The starting design was a 69-residue minibinder directed against a lipoprotein from Microbulbifer, possibly a single domain of it.

Target sequence: MMVLTIGCAQHSDSSEIVINEVTGSGTDENKTEFCSDFTVSLESAEDFFRKAKPISLKQLHDEHDYLPCYSYGTASVGSKSCTWEIRAGNTAELKCGTTVQLFACDDCLPPQ

Starting design: PEDPRGLSKRELLELMQENLRRYREQGAHSPAARKALRRLMALLAVGQLTPEEAAEKFEAIRRRFPLPQ

Computed backbone of the complex, before any changes:
Amino acid sequence: MMVLTIGCAQHSDSSEIVINEVTGSGTDENKTEFCSDFTVSLESAEDFFRKAKPISLKQLHDEHDYLPCYSYGTASVGSKSCTWEIRAGNTAELKCGTTVQLFACDDCLPPQ
Amino acid sequence: PEDPRGLSKRELLELMQENLRRYREQGAHSPAARKALRRLMALLAVGQLTPEEAAEKFEAIRRRFPLPQ
Repeated sequence: MMVLTIGCAQHSDSSEIVINEVTGSGTDENKTEFCSDFTVSLESAEDFFRKAKPISLKQLHDEHDYLPCYSYGTASVGSKSCTWEIRAGNTAELKCGTTVQLFACDDCLPPQ
Repeated sequence: PEDPRGLSKRELLELMQENLRRYREQGAHSPAARKALRRLMALLAVGQLTPEEAAEKFEAIRRRFPLPQ
């Protein structure tokens, strides 16, 4: 007997991002010493994307400072395989196929 | 604790985050206060400032952008 969905709710679940793995960390331009204290645990990445809000490229440039420190990993959005990158300064990107979304988190502690 | 001096890095970041939340809720000083504080938190977090240096800069931000009561 098949189990049928009874509630035909018209939800958008598009914002649920499942963080699967922290692959590693890196820097732009050999900034290893500058970034020596920057780390992102799996739990910090999960918390970041739970609290983060989408931002535009203009908001990124106008409202957020650039720092050369990042961590990256893998995520899932529904059936899509994605990669994420979180930068010091509490900004991030999520790339799913050819789509790239930018995020910022005002409510996050810096990743520890 | 409202006094940032003597706090560990983690404690100081938590205090600064609470202050950032208050700026957002109160609407005081627009985005300038929030941007200044976020930058300070990021520099502390990546190791570019000691907790003592960050505490001094935090006090300066709080004087420049005072919260009401």

The binder rested on its first two helices. From helix 1, Leu13, Glu14 and Gln17 lay against the target's Leu109 and Pro110, while Lys9 and Arg24 paired with target Asp37 and Asp107. From helix 2, Arg38 and Arg39 formed salt bridges to target Asp106 and Asp65, and Val46 sat against target Phe34, Phe38 and Cys69. All structures and changes in binding described here were computed, not measured.

## Candidate 1: M41L and Q48M

Met41, in helix 2, lay against the target's Pro110. Gln48, in the following loop, touched target Phe34 and hydrogen-bonded to its backbone. The variant was predicted to associate far less readily than the starting design, and had no reliable placement. Methionine cannot donate that hydrogen bond, although either substitution could have been responsible.

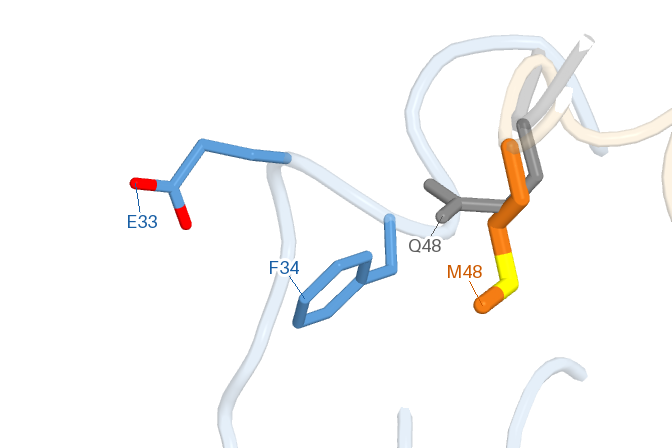
Q48M near target Glu33 and Phe34, with the old side chain gray, the new one orange and target residues blue. Only one of the repeated predictions is pictured each time, with dashes for its possible hydrogen bonds; a bond that most other predictions lack is treated as absent in the text.

## Candidate 2: L13Q, R24E and A42E

Leu13 touched the target's Pro110, Arg24 paired with its Asp107, and Ala42 grazed its Leu67 and Gly89. The modelled complex seemed far more loosely bound, with no dependable arrangement. Added carboxylates may have been repelled by this acidic surface, and glutamine was a polar replacement for a hydrophobic contact.

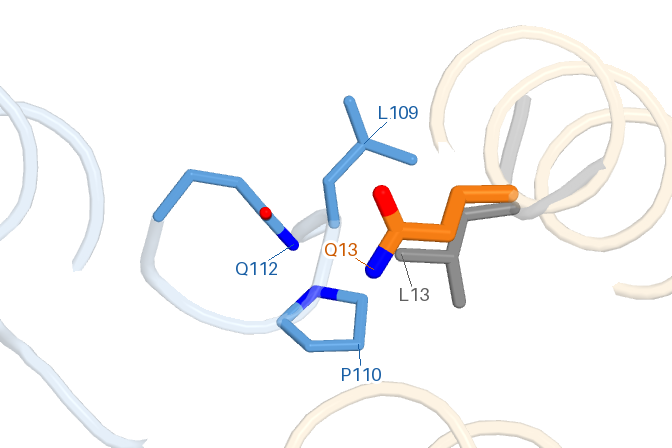
L13Q, overlaid on the earlier pose, near target Leu109, Pro110 and Gln112.

## Candidate 3: K35E and R39W

In helix 2, Lys35 brushed the target's Asp62, Glu63 and Asp65, and Arg39 formed a salt bridge with Asp65. The substitutions severely compromised predicted affinity and left the binder's position uncertain. Together they removed positive charge and added negative charge opposite an acidic stretch, a likely mismatch.

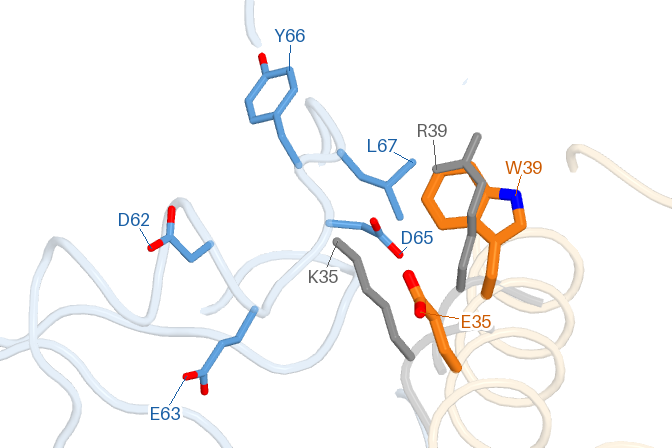
R39W and K35E near target Asp62, Glu63 and Asp65.

## Candidate 4: R10M and Q48H

Arg10, in helix 1, had no consistent partner, while Gln48 met the ring and backbone of the target's Phe34. Predicted affinity improved over the starting design, and both substitutions were carried forward. Met10 grazed target Leu109 and Gln112. His48 stayed against Phe34 without the hydrogen bond, and the binder's Leu43 joined it there. Better cover of these hydrophobic residues may explain the gain.

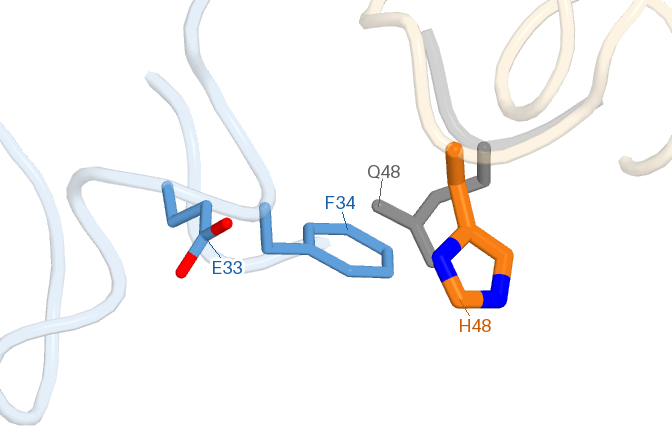
Q48H beside target Glu33 and Phe34.

## Candidate 5: A42M and A45E

Both alanines belonged to helix 2, Ala42 lying near the target's Leu67 and Gly89, and Ala45 against its Pro110. According to the model, the pair probably lowered affinity sharply relative to the best design so far. No convincing complex emerged. Enlarging both side chains may have crowded the helix away from the target.

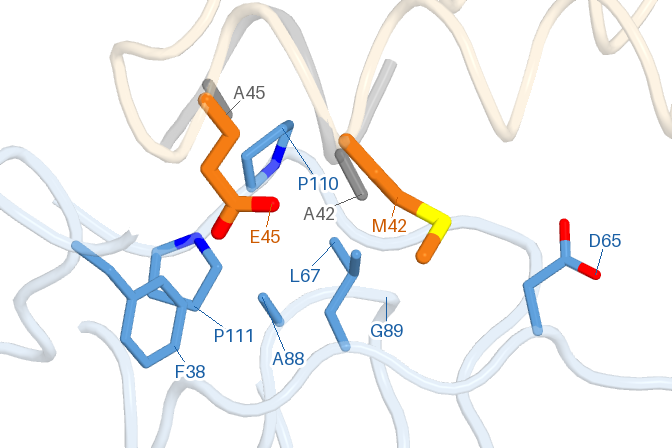
A45E and A42M near target Leu67, Gly89 and Pro110.

## Candidate 6: L13M, L43V and V46R

Leu13 rested on the target's Pro110 and Leu43 on its Phe34, while Val46 nestled among its Phe34, Phe38 and Cys69. The variant was predicted to engage the target far less strongly than the best design so far, and its orientation was unresolved. A charged arginine in a hydrophobic patch was a plausible cause, though it was not tested alone.

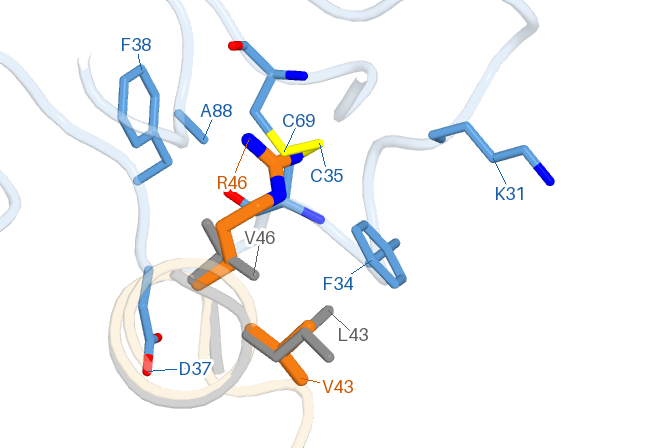
V46R and L43V, overlaid on the earlier pose, near target Phe34, Phe38 and Cys69.

## Candidate 7: Q17D and R39Y

Gln17 touched the target's Leu109 and hydrogen-bonded to the backbone of its Asp107. Arg39 paired with target Asp65. The variant was expected to associate less readily than the best design so far. Asp17 and Tyr39 still touched Leu109 and Asp65 respectively, but the hydrogen bond and salt bridge disappeared, as did the bond from binder Arg38 to the backbone of target Glu63. The shift toward negative charge probably hurt.

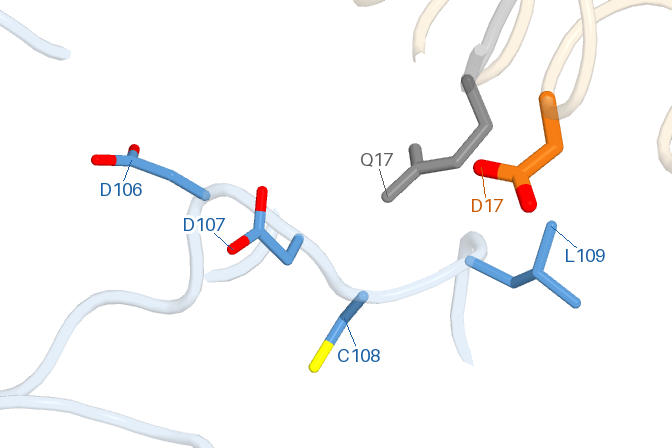
Q17D near target Asp107 and Leu109.

## Candidate 8: A42G and A45E

Ala42 again started close to the target's Leu67 and Gly89, and Ala45 against its Pro110. The computed complex seemed more loosely bound. Glu45 reached target Phe38, Pro110 and the backbone of Gly89, and helix 1 gained contacts. However, binder Lys35, Met41 and Val46 lost interactions with target Asp65, Pro110 and Asp37 respectively. Helix 2 may have shifted, or been destabilized by the flexible glycine.

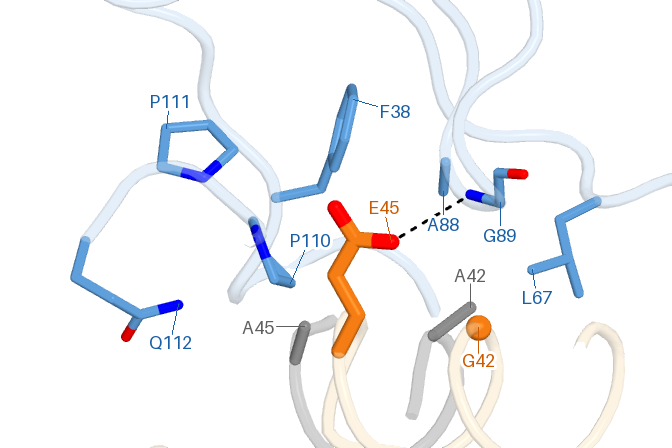
A45E and A42G near target Phe38, Gly89 and Pro110.

## Candidate 9: E14Y, R24A and K35L

Glu14 skimmed the target's Leu109, and Arg24 paired with its Asp107. Lys35 by now bonded to the backbone of target Asp62 and paired with Asp65. These substitutions compromised predicted affinity. Tyr14 settled against Leu109, but Ala24 had no lasting contact and Leu35 only brushed the acidic stretch. The added packing apparently could not offset the lost salt bridges.

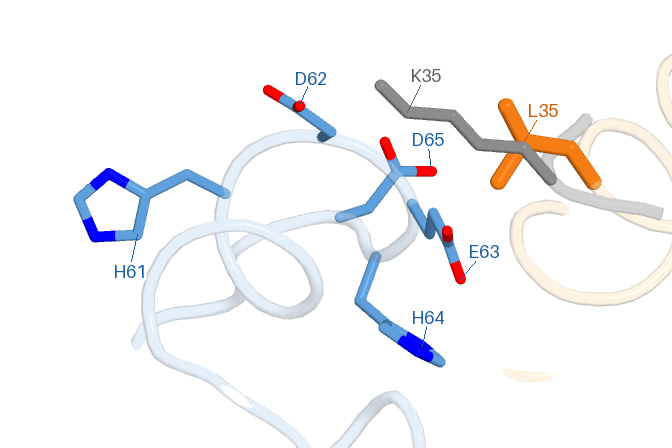
K35L near target Asp62, Glu63 and Asp65.

## Candidate 10: Q17H and K35Y

Gln17 met the target's Leu109 and Asp107 backbone, while Lys35 engaged its Asp62, Glu63 and Asp65. Predicted affinity stayed about level with the best design so far, and neither substitution was kept. His17 reproduced the glutamine's contacts and Tyr35 hydrogen-bonded to Asp65, though binder Arg38 lost its bond to the Glu63 backbone. A neutral hydrogen-bond donor could perhaps stand in for the lysine.

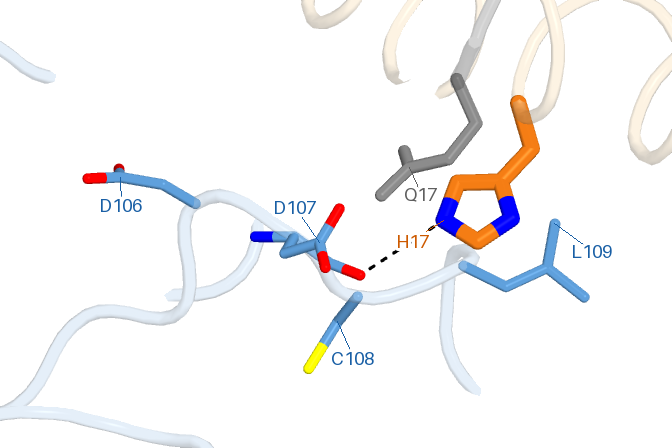
Q17H near target Asp107 and Leu109.

## Candidate 11: A42I and L43F

Ala42 lay just within reach of the target's Leu67 and Gly89, and Leu43 leaned on its Phe34. The model indicated that affinity probably fell steeply, and it could not place the binder with confidence. Both replacements were hydrophobic, so excess bulk seemed a likelier problem than polarity.

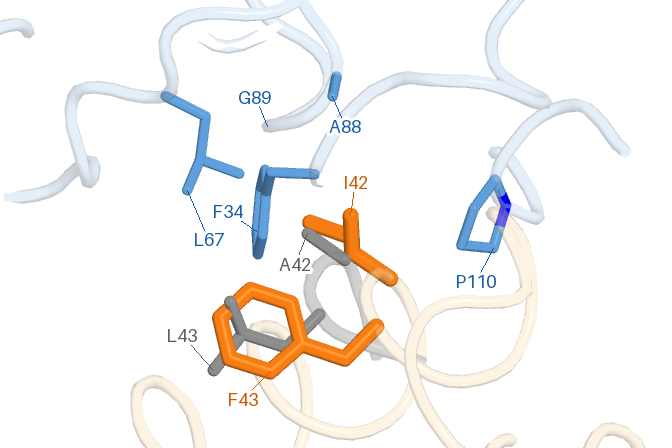
A42I and L43F near target Phe34, Leu67 and Gly89.

## Candidate 12: K35Q and L43I

Lys35 held the target's Asp62 backbone and Asp65 side chain, and Leu43 touched its Phe34. The variant engaged the target less strongly in the model than the best design so far did. Gln35 merely grazed Glu63 and Asp65, while Ile43 left Phe34 and only brushed target Leu67. Either loss could account for the decline. Isoleucine branches nearer the backbone than leucine, which may have altered its reach.

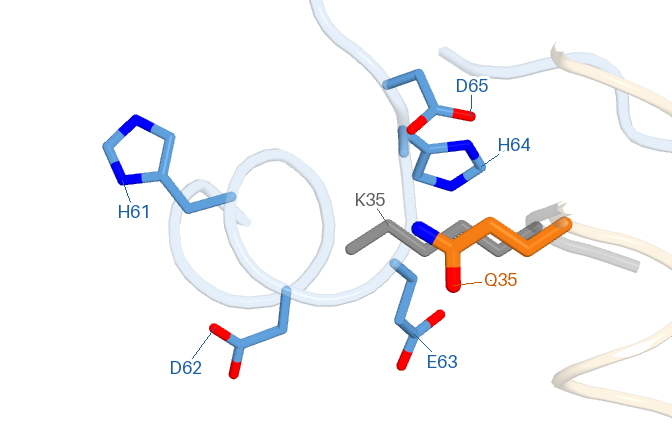
K35Q near target Asp62, Glu63 and Asp65.

## Candidate 13: M41R, A45E and V46L

Met41 and Ala45 both lay on the target's Pro110. Val46 touched its Phe34, Phe38 and Cys69, with a backbone hydrogen bond to Asp37. The variant was predicted to associate far more readily than the best design so far, and all three substitutions were carried forward.

Arg41 hydrogen-bonded to the backbone of target Asp106 and Cys108, Glu45 stayed on Pro110, and Leu46 extended the hydrophobic contact to target Ala88. Binder Leu20 and Arg24 engaged Asp106, and Arg34 paired with target Glu63. The Asp37 backbone bond and the salt bridges of binder Lys9 and Lys35 were lost. Fuller packing and new polar anchors probably outweighed these losses. A45E had also appeared in two unsuccessful candidates, so its own contribution remained unclear.

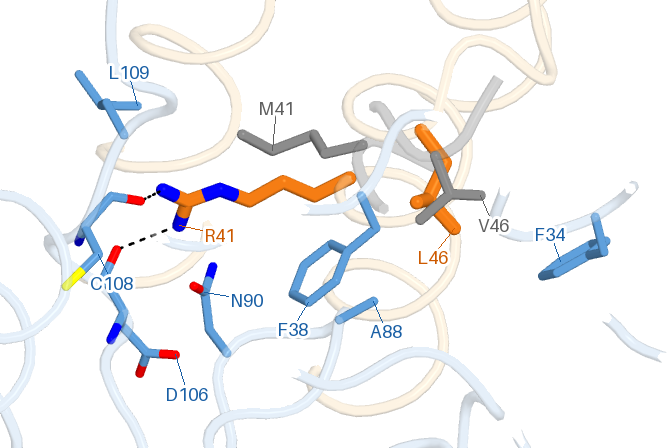
V46L and M41R near target Phe34, Phe38, Ala88, Asp106 and Cys108.

## Candidate 14: L13A, L20E and K35H

Leu13 touched the target's Pro110 and Leu20 its Asp106. Lys35 now bonded to the backbone of target His61 and lay along Glu63 and His64. The predicted complex seemed much more loosely bound and had no settled geometry. Glutamate facing Asp106 may have been repelled, while the other substitutions shortened side chains that had been in contact.

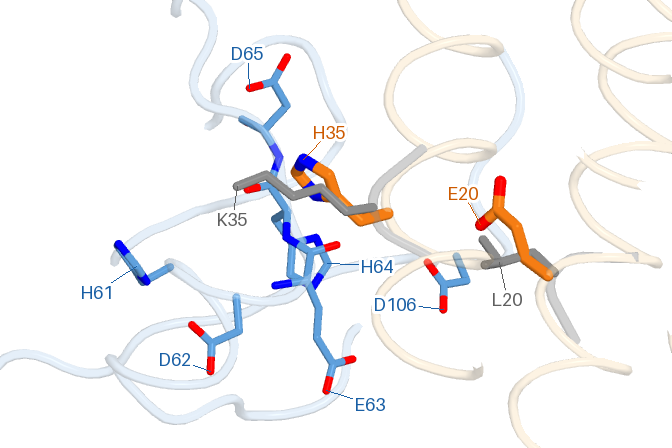
K35H and L20E, overlaid on the earlier pose, near target His61, Glu63 and Asp106.

## Candidate 15: K35Q, R39S and H48M

Lys35 bonded to the target's His61 backbone, and Arg39 paired with its Asp65. His48 touched target Phe34 and, in this design, also bonded to its backbone. The substitutions badly compromised computed affinity, and no trustworthy structure resulted. Losing positive charge and hydrogen-bond donors together was the probable cause.

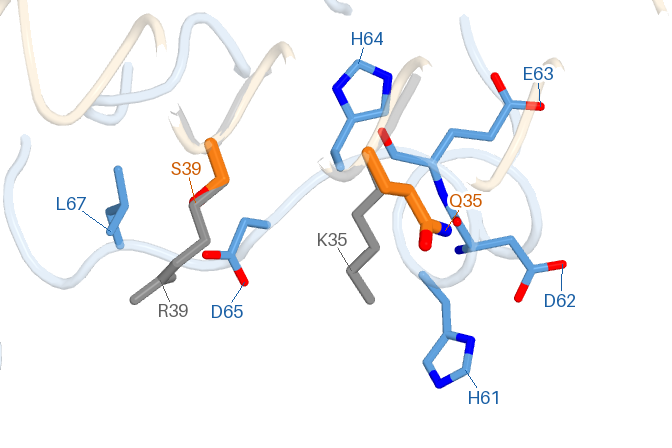
K35Q and R39S, overlaid on the earlier pose, near target His61, Glu63 and Asp65.

## Candidate 16: R34Q and E45A

Arg34, in helix 2, formed a salt bridge with the target's Glu63, and Glu45 rested on its Pro110. Predicted affinity was greatly diminished against the best design so far, with the binding mode left in doubt. Alanine had served at position 45 in earlier designs, which cast suspicion on the lost arginine, although the glutamate might have become important in its new surroundings.

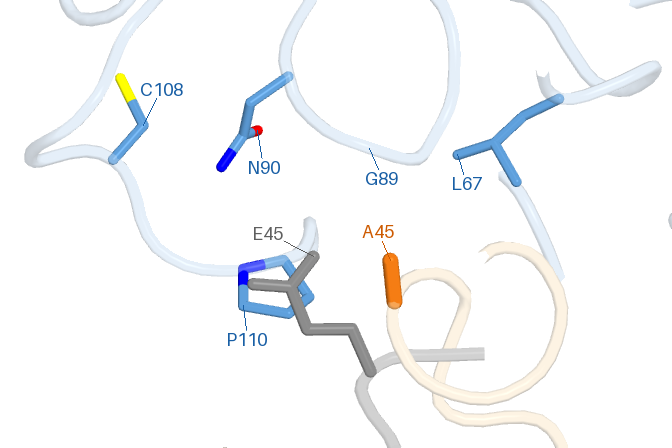
E45A near target Gly89, Asn90 and Pro110.

## Candidate 17: R38N and K57A

Arg38 paired with the target's Glu63 and Asp106, bonded to the Glu63 backbone and touched His64. Lys57, in helix 3, had no regular target contact. According to the model, the pair probably boosted affinity, and both were retained.

Asn38 kept the backbone bond and hydrogen-bonded to His64, while Ala57 remained out of contact. Binder Arg21 gained a salt bridge to target Asp107, and Arg34 and Lys35 added packing on Glu63 and Asp62, though Arg41 lost its bond to target Cys108. The shorter asparagine may have let neighboring basic residues settle closer.

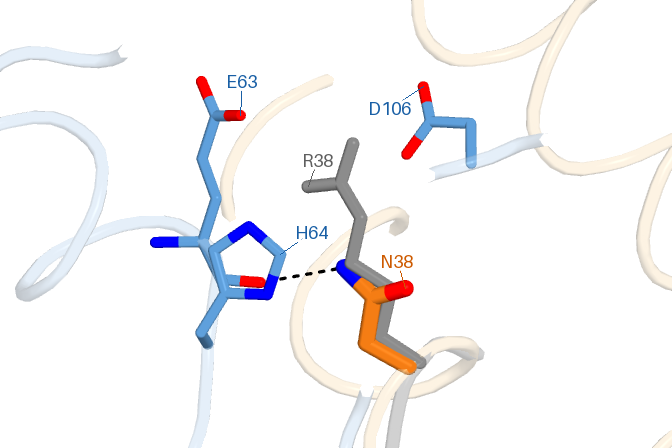
R38N near target Glu63, His64 and Asp106.

## Candidate 18: Q17R and Q26M

Gln17 lay against the target's Asp107 and Leu109 and bonded to the Asp107 backbone. Gln26, also in helix 1, had no persistent partner. The variant was predicted to engage the target more strongly than the best design so far, and both substitutions were kept.

Arg17 preserved the packing but not the hydrogen bond, and Met26 stayed off the interface. Binder Asn38 gained packing on target His64, while Arg24 and Arg41 lost theirs on Asp106. These contacts did not clearly explain the gain, though positive charge near Asp107 may have helped.

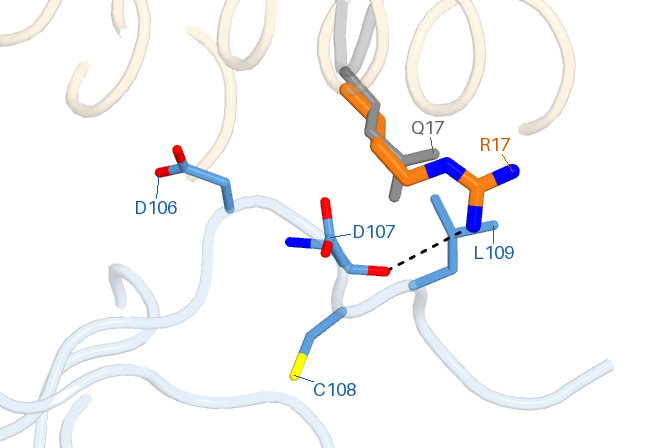
Q17R near target Asp107 and Leu109.

## The final design

Candidate 18 was the best overall, with a confidently modelled interface and far stronger predicted binding than the start. It carried R10M, Q17R, Q26M, R38N, M41R, A45E, V46L, Q48H and K57A.

Final sequence: PEDPRGLSKMELLELMRENLRRYREMGAHSPAARKALNRLRALLELGHLTPEEAAEAFEAIRRRFPLPQ

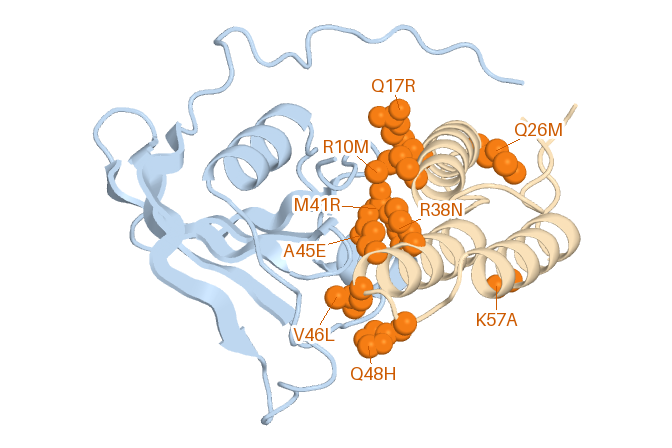
The final complex, with the target pale blue, the binder pale orange and side chains differing from the start as orange spheres.

## What the predictions favored

The predictions favored hydrophobic side chains on two target patches. Binder Leu46 covered Phe34, Phe38, Cys69 and Ala88, with His48 adding packing and a backbone bond at Phe34. Binder Met10 and Leu13 covered the Leu109 and Pro110 patch.

Around the target's acidic residues, they favored basic side chains and hydrogen-bond donors. Binder Arg34, Lys35 and Arg39 faced the stretch from Asp62 to Asp65, while Arg17, Arg24 and Arg41 met Asp106 and Asp107. Charge was not needed everywhere, since asparagine served at position 38. Binder Glu45 found a hydrogen-bond partner in target Asn90.

The predictions disfavored acidic residues at binder positions 17, 20, 24 and 35, arginine at 46 and methionine at 48. Every candidate that replaced Leu13, Arg39, Ala42 or Leu43 also fared worse. Because substitutions always came in groups, these preferences remained inferences about individual positions.